# A minibinder against a nuclear transport factor 2 family protein

The surface this binder covers combines tryptophan-bearing helix, charged side chains, a strand and neighboring loops. It belongs to a nuclear transport factor 2 family protein from Actinomycetes.

Target sequence: MWRGWWTTRRATPRRPRRSAHPARRSPCRQINRRVRHGALGRPAPGIDCRCRAVASVAVDDTAATRQTTQEYVDRLEGRDWQGLAGLLTDDVVYEMPQTRERIRGRDAFLRFTIDYPGDWHLRVRRVVADDRMAALWLDVRVGAEQLDACVWIEVSHSGLINRIVDYWPAPYDPPPGREHLTERW

Starting binder, 63 residues: GKPLTKEELEFLDRMAAMVERFFALAKKIDDGKATDEEVEEFRKLRRRIYREFAEFKRKRAKR

All structures and binding effects here come from computation, not measurement. Each mutant is made from the running best, initially the starting binder, and compared with it.

## 1. Phe23 to Leu

Binder Phe23, in helix 1, rests against target Trp2, Gly86, Arg106 and Leu160. Is the leucine mutant predicted to bind worse than the running best?

Yes, far worse. It cannot be placed reliably on the target, which suggests that leucine cannot replace the broad aromatic ring.

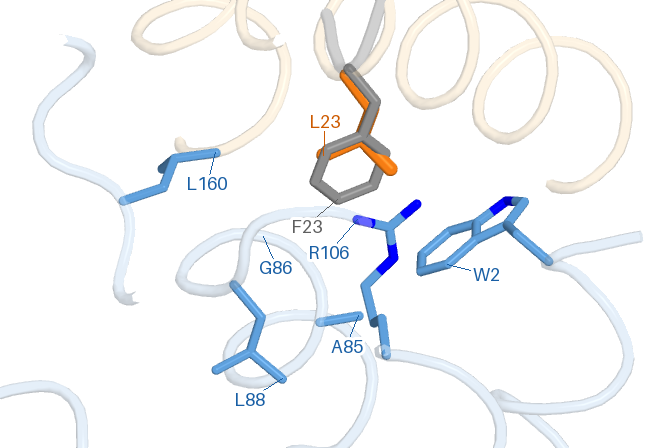
Phe23 to Leu, with the old side chain gray, the new one orange, and target residues including Trp2, Arg106 and Leu160 blue. Dashes in these pictures mark polar contacts in a single prediction; a bond that most other predictions lack is treated as absent in the text.

## 2. Ala16 to Met and Phe23 to Leu

In helix 1, binder Ala16 grazes target Trp2 and Thr7, while Phe23 lies against target Trp2 and Leu160. How does this mutant compare in predicted affinity?

It falls far short, with no dependable placement. Leucine alone does likewise, so methionine evidently offers no rescue.

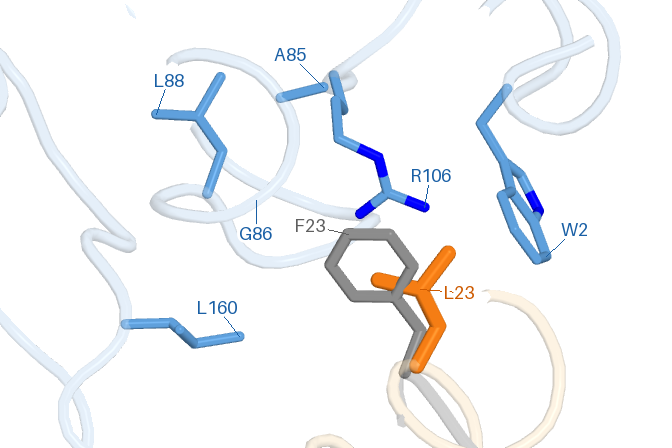
Phe23 to Leu, overlaid on the earlier pose, near target Trp2, Arg106 and Leu160.

## 3. Asp30 to His

Binder Asp30, in helix 1, hydrogen-bonds to target Ser156 and Ser158 and the backbone of His157 and Ser158. True or false: histidine changes predicted binding very little.

False; predicted binding deteriorates sharply, leaving the pose uncertain. Histidine probably cannot reproduce the carboxylate's compact hydrogen-bond network.

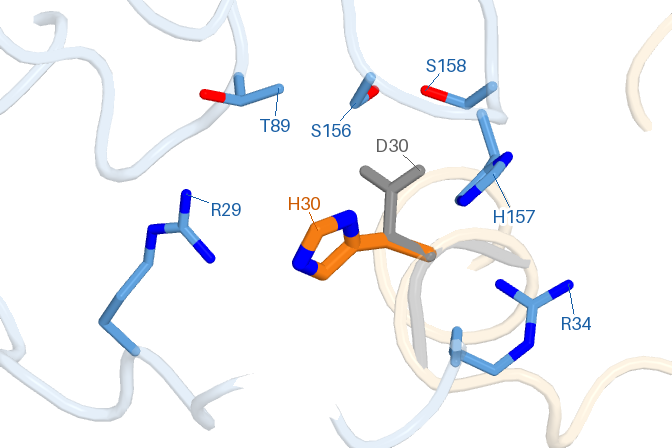
Asp30 to His, overlaid on the earlier pose, near target Ser156, His157 and Ser158.

## 4. Arg21 to Lys and Phe23 to Gln

In helix 1, binder Arg21 has no lasting target contact, whereas Phe23 spans target Trp2 and Leu160. Is this mutant expected to bind worse?

Yes, far worse, and no reliable pose emerges. Trading the ring for a polar amide is the likelier cause, though neither substitution is tested alone.

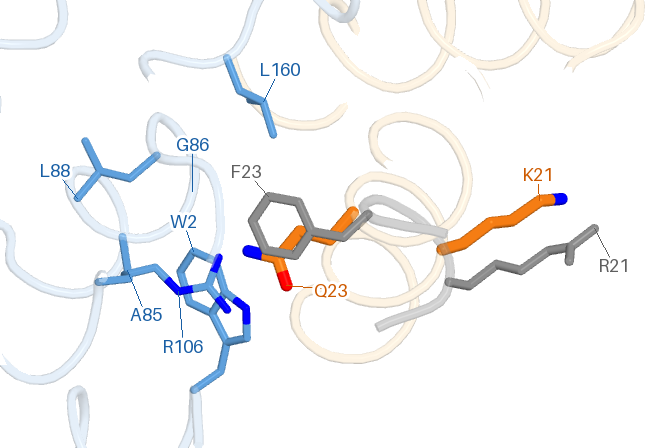
Arg21 to Lys and Phe23 to Gln, with target Trp2, Arg106 and Leu160.

## 5. Asp30 to Gly

Binder Asp30 hydrogen-bonds along target Ser156 to Ser158. How does glycine compare in modelled affinity?

It falls far below the running best and has no convincing pose. Glycine removes the bonding side chain and may also loosen the helix.

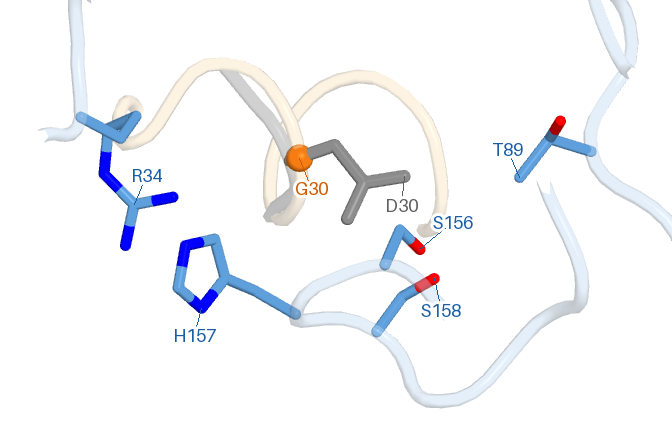
Asp30 to Gly, overlaid on the earlier pose, near target Ser156, His157 and Ser158.

## 6. Val19 to Ala and Phe22 to Leu

In helix 1, binder Val19 meets target Trp2 and Trp6, and binder Phe22 meets target Leu160. True or false: these substitutions hardly affect predicted binding.

False; it is predicted to deteriorate greatly, and placement becomes unreliable. Both side chains shrink, probably reducing hydrophobic packing, but their effects cannot be separated.

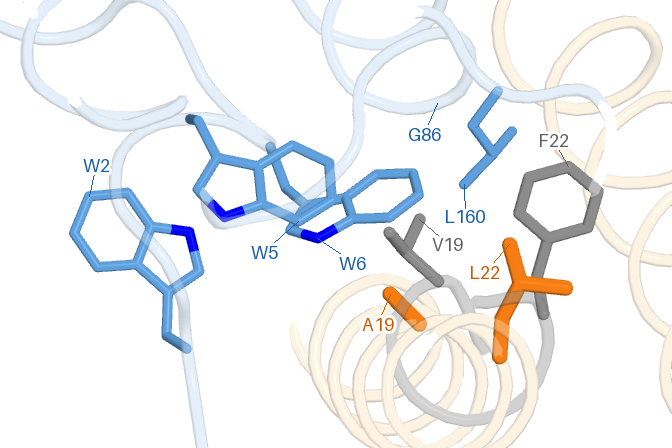
Val19 to Ala and Phe22 to Leu, with target Trp2, Trp6 and Leu160.

## 7. Leu12 to Trp and Ile29 to Glu

In helix 1, binder Leu12 brushes target Trp6 and Thr7, while binder Ile29 leans on target His157 and Ser158. Is predicted binding worse with these substitutions?

Yes, far worse, with no trustworthy pose. Added bulk, a charge against the target loop, or both could be responsible.

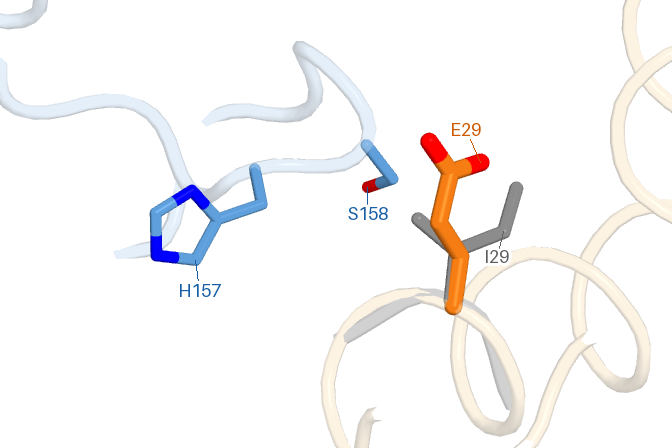
Ile29 to Glu, overlaid on the earlier pose, near target His157 and Ser158.

## 8. Tyr50 to Arg

Binder Tyr50, in helix 2, only skims target Arg75. How does arginine compare in predicted affinity?

It outperforms the running best and is carried forward. Arg50 forms a salt bridge with target Glu71 as the pose shifts. That pairing apparently outweighs the nearby positive charge of target Arg75 and the loss of binder Met15's packing against target Trp6.

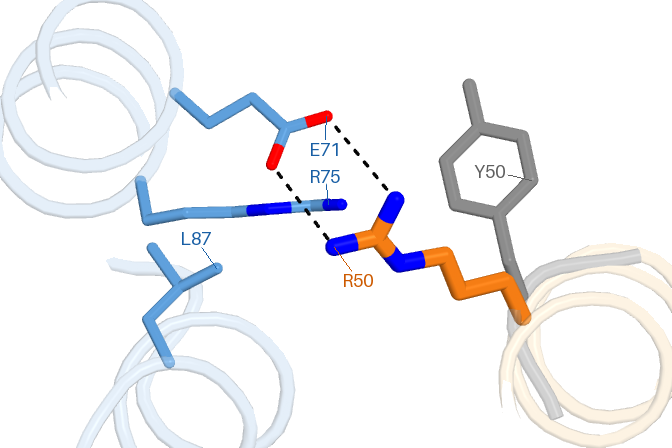
Tyr50 to Arg, with target Glu71, Arg75 and Leu87.

## 9. Val19 to Ile and Phe23 to Asn

Binder Val19 contacts target Trp2 and Trp6, and binder Phe23 contacts target Trp2, Arg106 and Leu160. True or false: this pair changes computed binding very little.

False; computed binding deteriorates steeply, and the pose is unresolved. As in the other Phe23 mutants, the missing ring is suspect, although isoleucine may contribute.

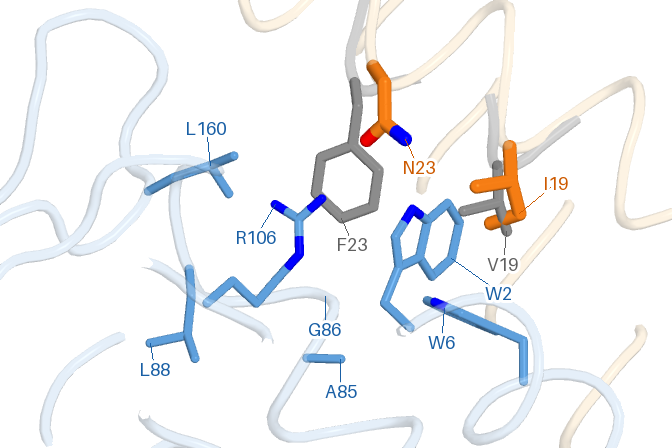
Val19 to Ile and Phe23 to Asn, overlaid on the earlier pose, near target Trp2, Trp6 and Leu160.

## 10. Leu9 to Asp

Binder Leu9, in helix 1, makes no consistent target contact. Is the aspartate mutant predicted to bind worse?

No, the two are comparable, and the running best stays. In a shifted pose, Asp9 makes a salt bridge and a backbone hydrogen bond with target Arg3. The contacts do not explain the lack of gain.

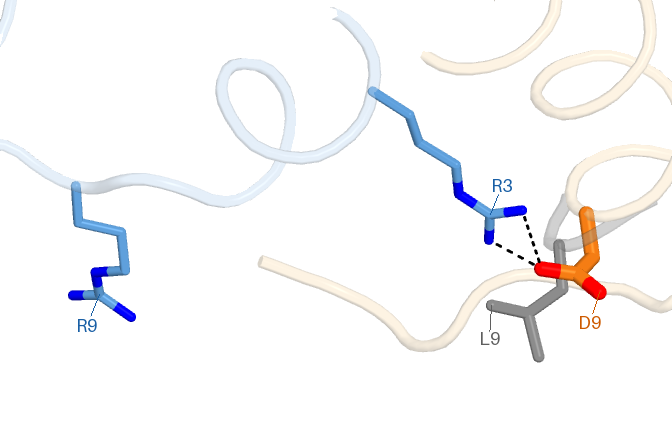
Leu9 to Asp, with target Arg3 and Arg9.

## 11. Leu4 to Lys

Binder Leu4, in a loop, lightly touches target Thr7. How does lysine compare in expected affinity?

It closely matches the running best and is not kept. The pose shifts and Lys4 finds no steady partner, suggesting this position contributes little.

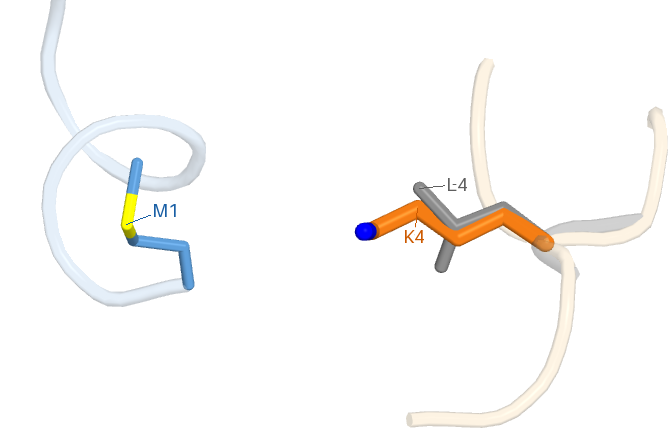
Leu4 to Lys near target Met1, with the old binder overlaid on the new pose.

## 12. Met15 to Asp and Phe53 to Gln

Binder Met15, in helix 1, now only grazes target Trp6, while binder Phe53, in helix 2, lies against target Trp6 and Gln82. True or false: these substitutions barely alter predicted binding.

False; predicted binding improves, and both are carried forward. Asp15 hydrogen-bonds to target Trp2 and Trp6 and nestles against the latter, while Gln53 keeps phenylalanine's partners. Binder Phe11 and Phe56 gain contact with target Trp6, and binder Leu12 with target Arg3. A carboxylate suits the NH groups of tryptophan rings, which may help, but neither substitution can take sole credit.

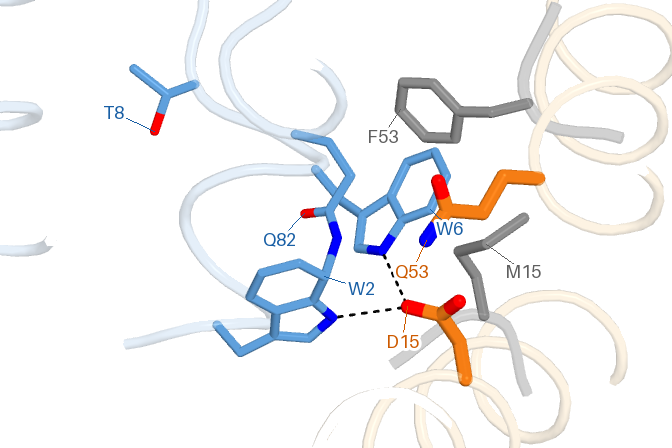
Met15 to Asp and Phe53 to Gln, with target Trp2, Trp6 and Gln82.

## 13. Gly1 to Val

Gly1, at the binder's tip, just reaches target Arg9. Is the valine mutant expected to bind worse?

No, they are comparable, and glycine stays. Valine makes the same glancing contact, probably too peripheral to matter.

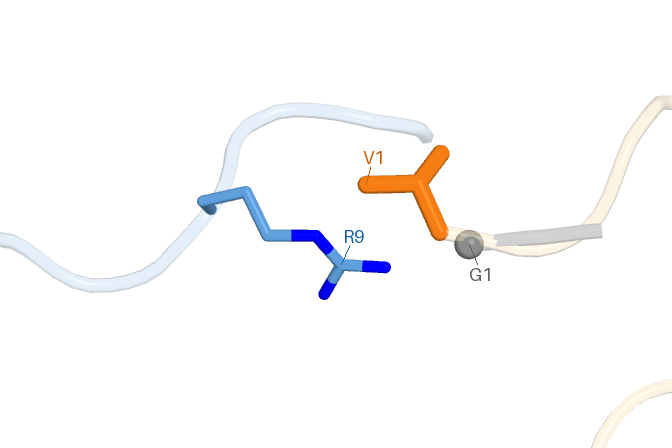
Gly1 to Val, with target Arg9.

## 14. Phe42 to Thr and Gln53 to Leu

In helix 2, binder Phe42 rests on target Ser158, and binder Gln53 on target Trp6 and Gln82. How does this mutant compare in predicted affinity?

It falls far short. The pose shifts, neither new residue holds a contact, and binder Phe11 and Asp15 lose their contacts with target Trp6. Either substitution could unseat the helix.

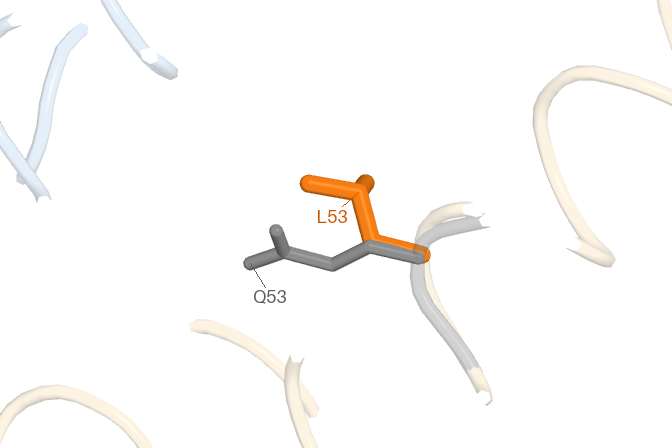
Gln53 to Leu, with the old binder overlaid on the new pose and no target residue close enough to draw.

## 15. Leu9 to Asp

Binder Leu9 still lacks a steady partner in the running best, which now carries Asp15 and Gln53. True or false: aspartate changes predicted binding very little here.

False; predicted binding improves, and Asp9 is carried forward. It again forms a salt bridge with target Arg3, this time without a shift in pose. The intervening substitutions may position the binder to benefit from it.

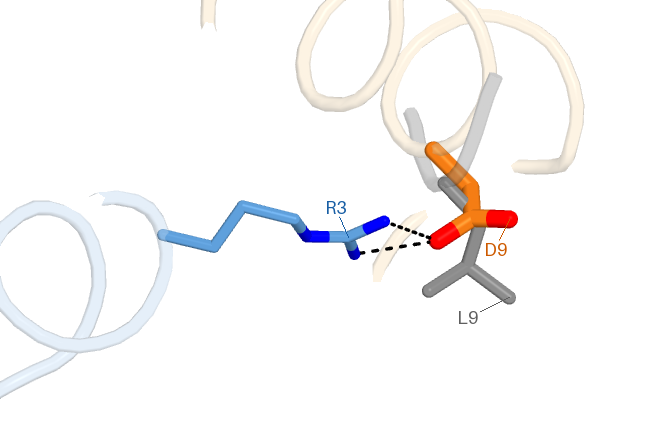
Leu9 to Asp, with target Arg3.

## 16. Asp13 to Gln and Arg46 to Ile

Binder Asp13, in helix 1, forms a salt bridge with target Arg3, while binder Arg46, in helix 2, brushes target Ser158. Is this mutant predicted to bind worse?

Yes, far worse. The binder shifts, and neither replacement keeps a contact. Binder Asp9 and Leu12 lose target Arg3, and binder Phe11 loses target Trp6. Removing Asp13's charge is a plausible cause, but it is not isolated.

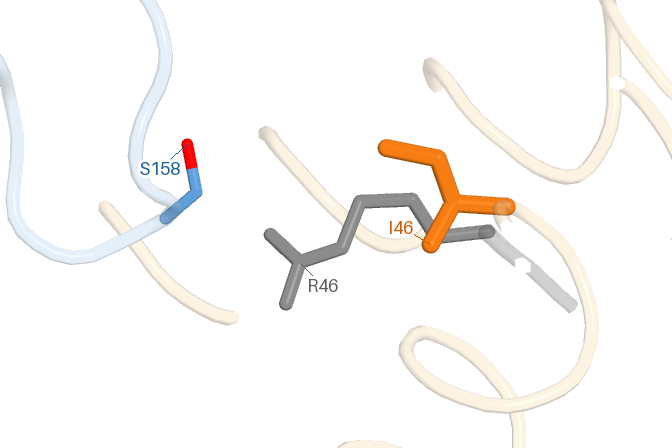
Arg46 to Ile, with target Ser158.

## 17. Asp15 to Phe and Val19 to Met

Binder Asp15 hydrogen-bonds to target Trp2 and Trp6, and binder Val19 sits against target Trp2. How does this mutant compare in modelled affinity?

It falls short. In a shifted pose, both new side chains meet target Trp6, while binder Phe11 and Gln53 lose it and binder Leu12 loses target Arg3. Binder Phe23 gains target Gly86, and binder Arg46 bonds to target Ser158's backbone. These gains apparently cannot offset the lost packing and Asp15's hydrogen bonds.

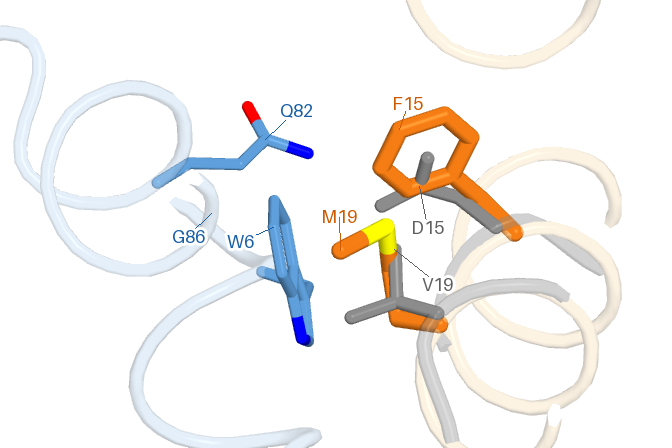
Asp15 to Phe and Val19 to Met near target Trp6, Gln82 and Gly86, with the old binder overlaid on the new pose.

## 18. Asp30 to Thr

Binder Asp30 retains its hydrogen bonds to target Ser156, His157 and Ser158. True or false: threonine leaves predicted binding nearly unchanged.

False; predicted binding deteriorates greatly, with no reliable placement. Like histidine and glycine, threonine lacks the carboxylate this site seems to need.

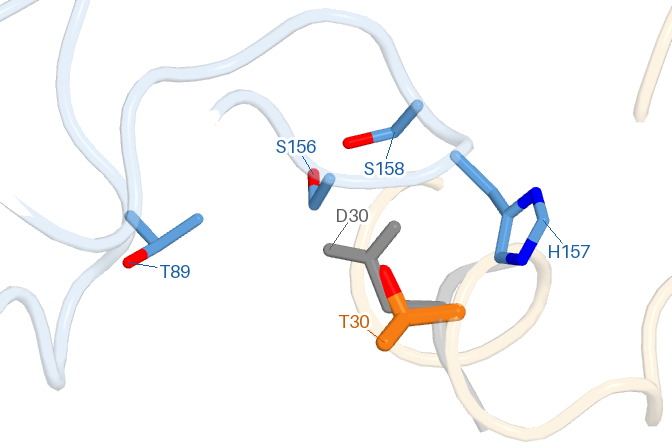
Asp30 to Thr, overlaid on the earlier pose, near target Ser156, His157 and Ser158.

## What this target wants

The best design carries Leu9 to Asp, Met15 to Asp, Tyr50 to Arg and Phe53 to Gln. It is predicted to bind far better than the start, with a confidently modelled interface.

Final sequence: GKPLTKEEDEFLDRDAAMVERFFALAKKIDDGKATDEEVEEFRKLRRRIRREQAEFKRKRAKR

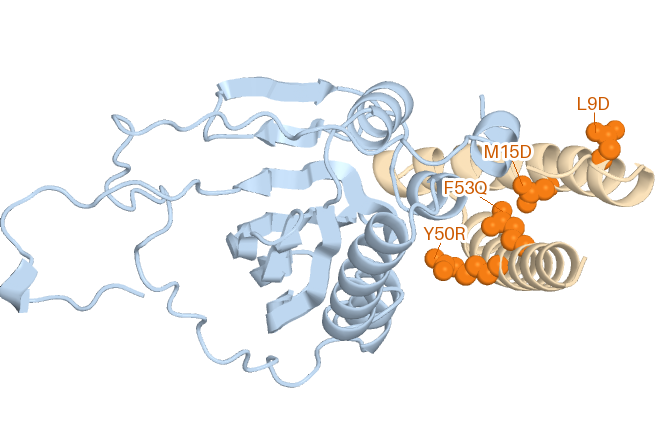
The final complex, with the target pale blue, the binder pale orange, and side chains that differ from the start as orange spheres.

The predictions favor two binder anchors: aromatic Phe23 against target Trp2, Arg106 and Leu160, and the Asp30 carboxylate at target Ser156 to Ser158. Hydrophobic binder residues Val19, Phe22, Ile29 and Phe42 support them, though these are tested only in paired substitutions.

They also favor complementary charges, with binder Asp9 and Asp13 facing target Arg3, binder Arg50 facing target Glu71, and binder Lys57, which is never varied, facing target Asp80. Around the target's tryptophans, they prefer polar Asp15 and Gln53 together, flanked by binder Phe11, Leu12 and Phe56, with Gln53 also hydrogen-bonding to target Gln82.

The predictions argue against replacing either anchor, trimming the hydrophobic support, or assuming that the target's tryptophans want only nonpolar partners.